Designing a nanobody against a bacterial LysR family regulator

The target was a bacterial DNA-binding transcriptional regulator of the LysR family, possibly just one domain of it. The site was a mostly helical surface that mixes alanines and leucines with polar and charged side chains.

Target sequence: MIRNELSELSAFATVAQERSFTRAAARLGMSQSALSHSMRGLEKRLGVQLLARTTRSVSPTAAGATLLQELAPALERIAHSVAETRNQRERPAGRIRLIVPRLVAQW

Starting nanobody (VHH): QVQLVESGGGLVQAGGSLRLSCAASGITDNILWMAWYRQDPGKQRALVARIIGESIITYDDSVKGRFTISRDNAKNTVHLQMNSLKPEDTAVYYCNAFDLLLIESYWGQGTQVTVSS

Structure prediction before any mutation:
């Protein structure tokens, strides 16, 4: 499902930023084991490792870094579209026929 | 809600250097990347450099080898070291931060960089 993949990509980005499953899990409100399973599931479905793990560290692989770099313009377009929609809520009511008192008073 | 404040712009001679800085304040917990964009009159903002996390960096081809982006996540700051400046680098430079949780971009007010020949 597209929704599950978007949420897994967001979790991947958070792990890559934090470089720690513990900190990323806390930020995402997930257990560390659930987050680790989710990342392994994403990697299995994509057929490529996105995260490299040692006993001391977590970091994105070359494929993981490439994925984040390619996602950034897409995320920016989504953010722009959402911001534009929000701005329409705040548009002036210029199509409403109202007689402003100051203009009427001049007559 | 994130506020960005740029500094370090100004007038410099061609071949010179400037260091732009940007500090983020407010709710910064979910900032995935910070970036520098530039805007020429009558054009859309264009990416100059982006840093995702602390180490995943993208540069526009025209600045590779001359500009260096760096980020200090502990201080929520991003820097752009601009070396070997050319008159073509003259523009308003904007700091950008992206919040992954809210899927929102934040922008600074911009800082003018002017490179004289």
């Amino acid at each position: 499902m597209i929704r599950n993949e978007l949420s897994e990509l967001s979790a991947f980005a958070t792990v890559a930023q934090e470089r720690s499953f513990t900190r990323a899990a806390a930020r995402l409100g997930m257990s560390q084991s659930a987050l680790s399973h989710s990342m392994r599931g994403l990697e299995k479905r994509l057929g490529v490792q996105l995260l490299a793990r040692t006993t001391r560290s977590v970091s994105p692989t070359a494929a993981g870094a490439t994925l984040l770099q390619e996602l950034a313009p897409a995320l920016e377009r989504i953010a722009h579209s959402v911001a534009e929609t929000r701005n329409q809520r705040e548009r002036p009511a210029g199509r409403i026929r109202l007689i402003v008192p100051r203009l009427v008073a001049q007559w | 809600q994130v506020q960005l404040v740029e500094s370090g712009g100004g007038l410099v001679q061609a071949g010179g250097s400037l260091r732009l800085s940007c500090a983020a304040s407010g709710i910064t917990d979910n900032i995935l990347w910070m970036a520098w964009y530039r805007q020429d009159p009558g054009k859309q903002r264009a990416l100059v450099a982006r840093i995702i996390g602390e180490s995943i960096i993208t540069y526009d081809d025209s600045v590779k080898g001359r500009f260096t982006i760096s980020r200090d996540n502990a201080k929520n700051t991003v820097h752009l070291q601009m070396n070997s400046l050319k008159p073509e680098d003259t523009a308003v430079y904007y700091c950008n931060a992206f919040d992954l949780l809210l899927i929102e971009s934040y922008w600074g007010q911009g800082t003018q960089v002017t490179v004289s020949s």

Residues are numbered sequentially along each chain, without an antibody scheme. The site took in two stretches of the target, roughly S10 to L28 and P60 to A79. All structures were predicted, and every effect on binding was computed from them rather than measured. Each candidate was built on the baseline, meaning the best design so far, and compared with it.

1. D29→T/E104→G gave what was likely a poorer binder than the baseline. In CDR1, T29 kept the backbone hydrogen bond to the target's R27. In CDR3, glycine gave up E104's salt bridge to the target's R86 and only grazed its A79, while binder T58 lost its hydrogen bond to target Q69. The cost could not be assigned to either replacement alone.

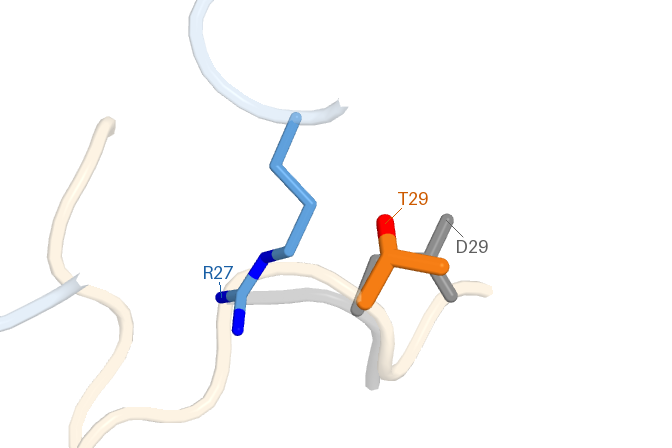
D29→T beside target R27, with the old side chain in gray, the new one in orange and target residues in blue. Dashes in these pictures mark polar contacts in a single prediction; some don't hold up in repeat predictions, and the text doesn't count them.

2. S105→R was predicted to impair binding. This CDR3 serine had hydrogen-bonded to the target's E76. Arginine lay against target E76, A79 and H80 without forming the salt bridge its charge might suggest, and binder T58 again let go of target Q69. The long side chain may have fitted poorly against this helix.

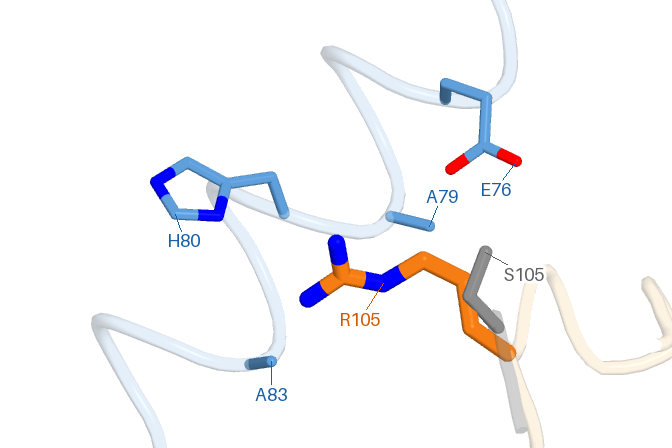
S105→R with target E76, A79, H80 and A83.

3. With S105→V, the binder was expected to engage the target about as tightly as the baseline, which stayed in place. Valine traded the hydrogen bond for packing against target E76, and binder W33 also reached that glutamate. The bond therefore seemed dispensable when a compact side chain took over.

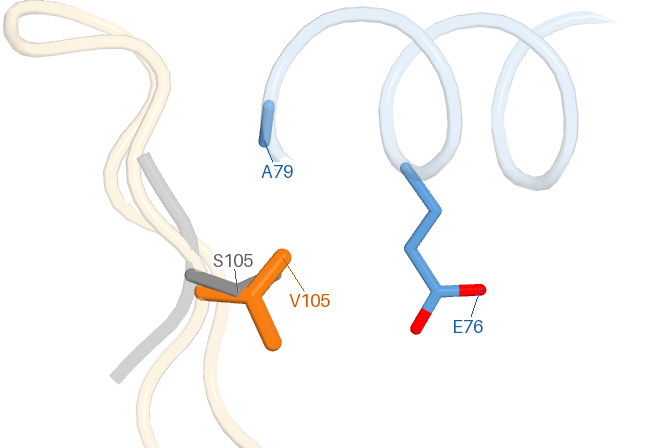
S105→V with target E76 and A79.

4. R50→M made for a much poorer predicted binder. The arginine, in CDR2, had rested against the target's A72. Methionine is also long and flexible, though uncharged, yet no reliable complex emerged. That modest contact with an alanine did not explain so large an effect.

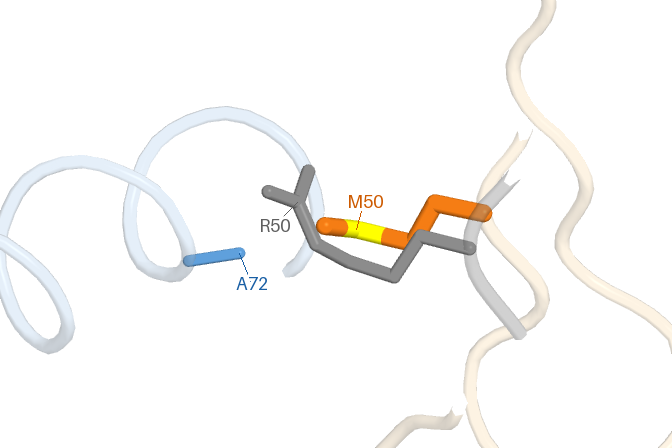
R50→M with target A72.

5. T58→Y weakened modelled binding. The CDR2 threonine had hydrogen-bonded to the target's Q69, which tyrosine hardly reached. The backbone bond to that glutamine also moved from binder I57 to I56. Tyrosine carries its hydroxyl much farther out, probably too far to serve the same partner.

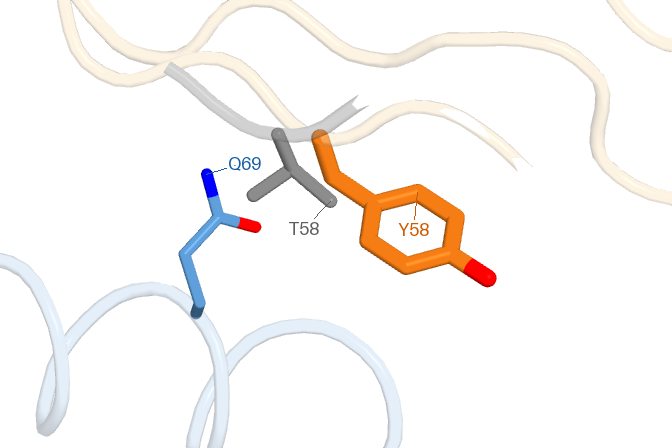
T58→Y with target Q69.

6. The binder bearing I52→W was predicted to hold the target far less tightly than the baseline. Isoleucine had sat against the target's L68 and Q69, and with tryptophan the binder could not be placed with confidence. A plausible reading was that this CDR2 position lacked room for an indole ring.

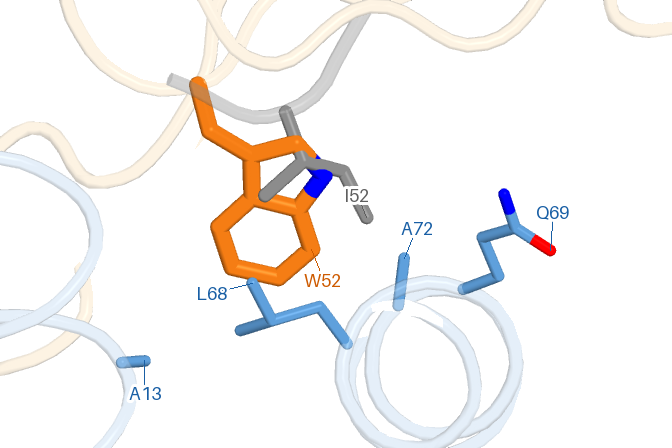
I52→W with target A13, L68, Q69 and A72.

7. S105→K likely left a poorer binder than the baseline. In place of serine's hydrogen bond, lysine might have paired with the target's E76, but there was no trustworthy pose to inspect. As with arginine, a nearby acid was apparently not enough to make a long, positive side chain useful.

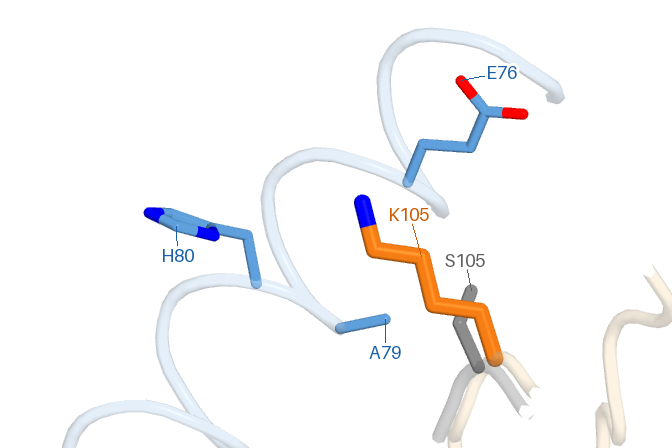
S105→K with target E76, A79 and H80.

8. G53→L/I103→M improved predicted binding, and the pair entered the baseline. In CDR2, glycine had only brushed the target's Q17, whereas leucine packed against its A16 and Q17. In CDR3, methionine shifted the contact from target I78 and A79 to L75 and I78. Binder E104 lost its salt bridge to target R86. Extra nonpolar packing may have outweighed that loss, though this candidate could not separate the two replacements.

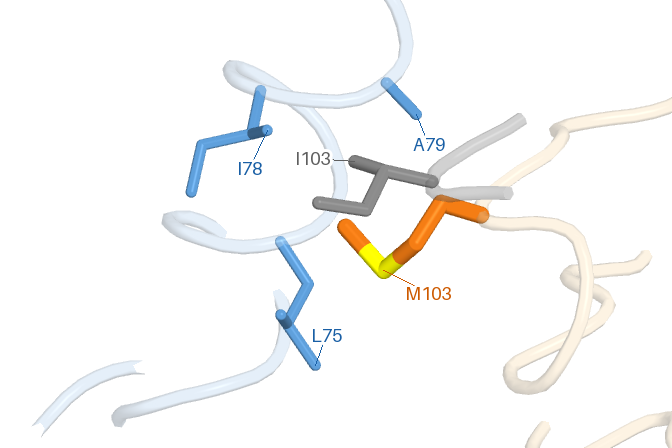
I103→M with target L75, I78 and A79.

9. With L101→A, the binder was expected to engage the target more tightly, and the alanine was carried forward. The CDR3 leucine had made no consistent target contact, and alanine only skimmed the target's R27. Contacts thus explained little, although trimming an unused hydrophobic side chain may have let the loop settle.

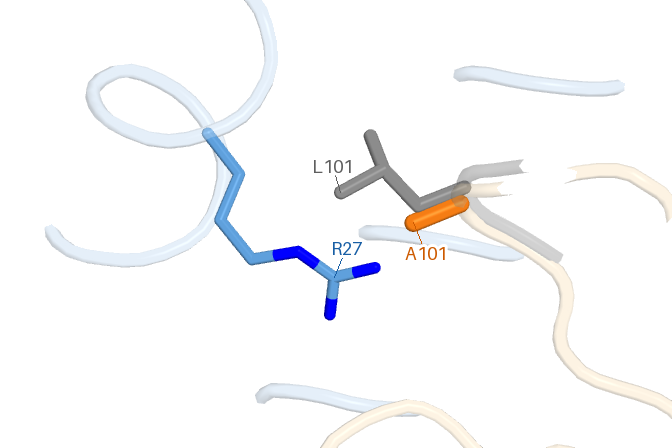
L101→A with target R27.

10. I31→W produced what was likely a far poorer binder. This CDR1 residue had bonded to the target's Q17 through its backbone, and tryptophan was left with only a glancing contact. Binder N30 lost its hold on target R27, and binder R50 came off target A72. New packing elsewhere did not compensate, suggesting that the bulky ring had disturbed how CDR1 sat.

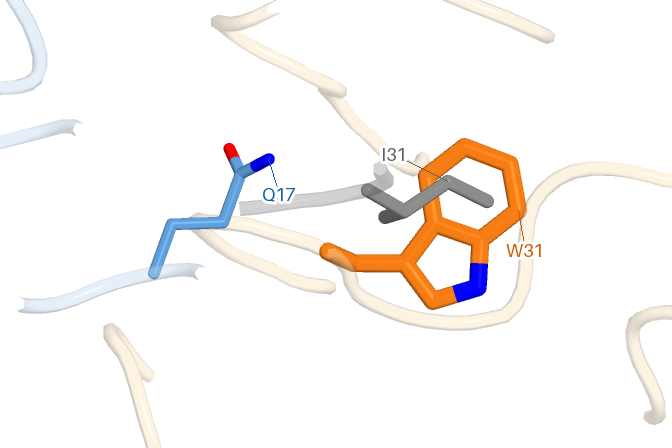
I31→W with target Q17.

11. I31→R sharply impaired computed binding. Arginine packed against the target's Q17 and R27 and formed a salt bridge with its E18, but also put a positive charge close to R27. The backbone bond to Q17 went, as did binder N30's bonds to target Q17 and R27. Binder Y37 and R50 gained polar contacts with target E76, to no avail. Repulsion may have contributed, but both large replacements here dislodged N30, pointing to loop disruption as the shared cause.

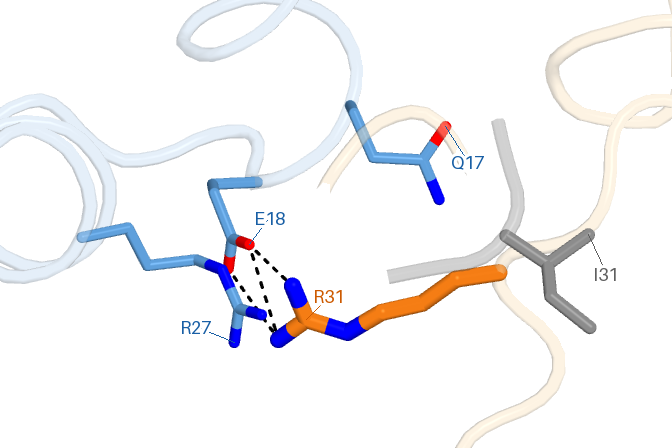
I31→R with target Q17, E18 and R27.

12. The binder with R50→G was modelled as gripping the target much less tightly than the baseline. The contact with target A72 disappeared, the binder shifted position, and its W33 came away from target L75. Together with the methionine result, this suggested that arginine helped organize the binding face in a way that length alone could not.

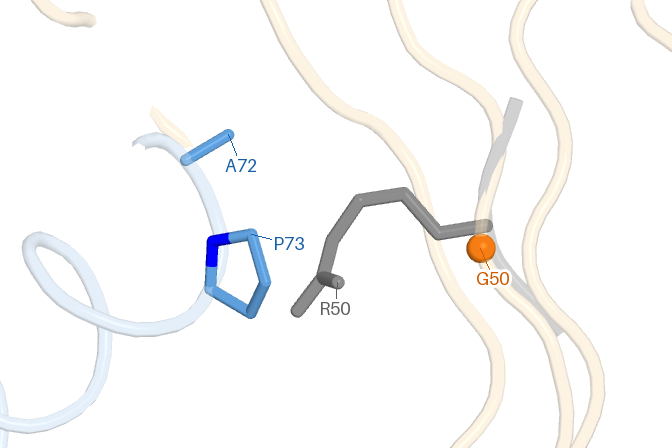
R50→G with target A72 and P73.

13. M103→I/S105→K likely made a poorer binder than the baseline. Isoleucine returned to the target's I78 and A79, leaving its L75. Lysine gave up serine's bond to target E76 and lay against target H80, while binder Y37 and R50 engaged E76 instead. Lysine was the likelier cause, since it had already lowered predicted binding by itself.

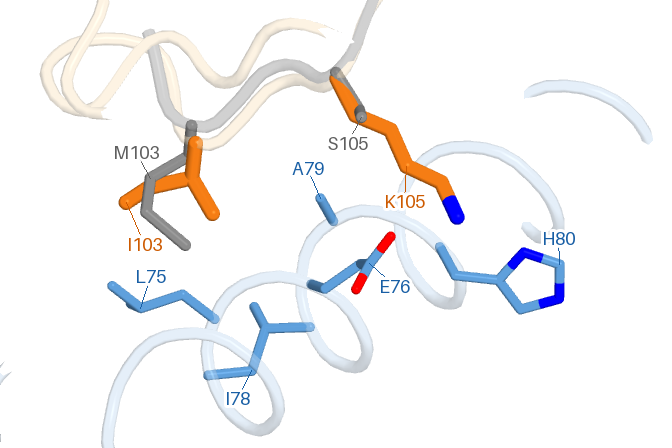
M103→I/S105→K with target L75, E76, I78, A79 and H80.

14. L100→K was predicted to weaken binding. Like the CDR3 leucine before it, lysine packed against the target's A13 and T14, and it added a hydrogen bond to the target's Q17. However, binder N30 and L32 lost contacts with that glutamine, and N30 lost packing against target R27. The long side chain seemed to reach Q17 at CDR1's expense.

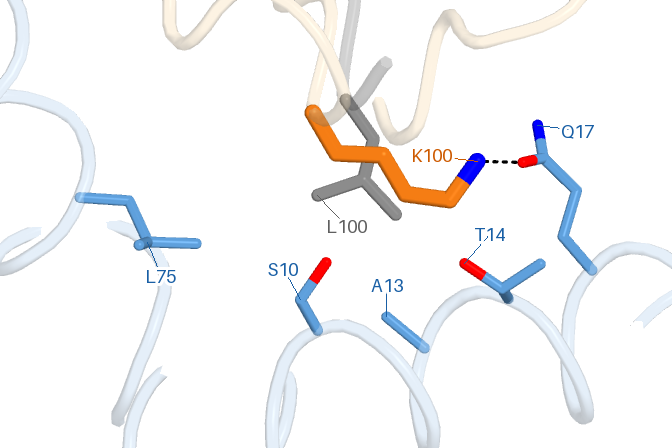
L100→K with target S10, A13, T14, Q17 and L75.

15. With L100→S, the binder was expected to engage the target far more tightly, and this became the baseline. Serine kept the packing against target A13, hydrogen-bonded to target T14, and bonded to target Q17 through its backbone. CDR1 rearranged too: binder D29 gained a salt bridge to target R27, N30 switched from R27 to target E18, and I31 released its backbone bond to Q17. A small polar residue probably let CDR3 approach the helix more closely than leucine or lysine had.

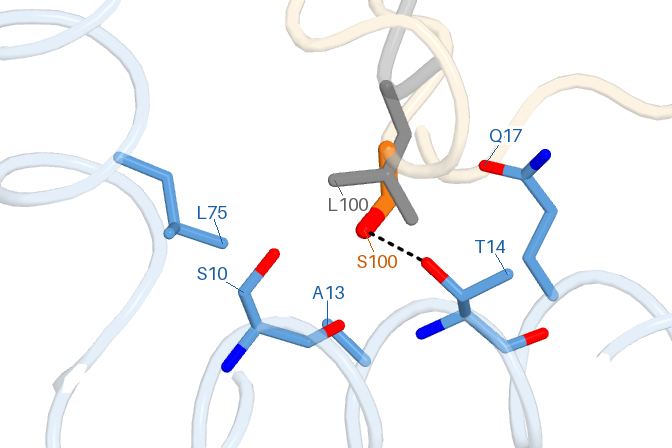
L100→S with target S10, A13, T14, Q17 and L75.

16. M103→I was likely on par with the baseline, so methionine stayed. Isoleucine again exchanged target L75 for A79 while keeping I78, and binder F98 lost its contact with A79. Either nonpolar side chain apparently suited this patch. That hinted that G53→L had driven the gain in candidate 8, although the background had since changed.

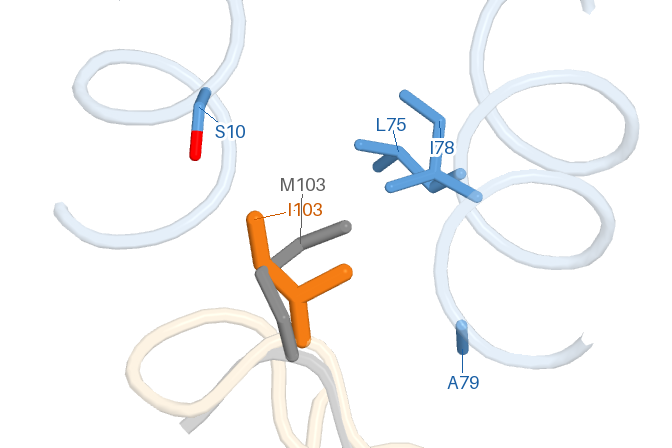
M103→I with target S10, L75, I78 and A79.

The best design overall was candidate 15, carrying G53→L/L100→S/L101→A/I103→M. Its interface was modelled with confidence, and it was predicted to bind far better than the starting nanobody.

Final sequence: QVQLVESGGGLVQAGGSLRLSCAASGITDNILWMAWYRQDPGKQRALVARIILESIITYDDSVKGRFTISRDNAKNTVHLQMNSLKPEDTAVYYCNAFDSALMESYWGQGTQVTVSS

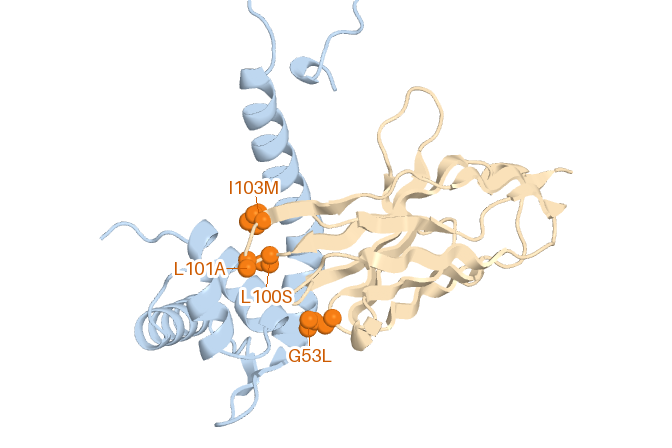
The whole final complex, with the target in pale blue, the binder in pale orange and side chains that differ from the start as orange spheres.

On the target's T14 to R27 stretch, the predictions favored close polar contacts. Binder S100 bonded to T14 and Q17, while N30, D99 and the backbone of L32 also met Q17. Acidic binder residues answered the target's arginines, D29 and D99 at R27 and E54 at R19. Small side chains did best at binder positions 100 and 101.

Elsewhere, the predictions favored moderately sized nonpolar residues: binder L53 against target A16 and P60, I52 against L68, and methionine or isoleucine at 103 against I78. Binder W33 and F98, never varied, covered target L75. The models also preferred keeping binder R50 beside target A72, T58 bonded to target Q69, and a compact serine or valine at 105 beside target E76. The things to avoid were bulky aromatics at binder positions 31, 52 and 58, and long positive side chains at 31, 100 and 105, even where a target glutamate lay within reach.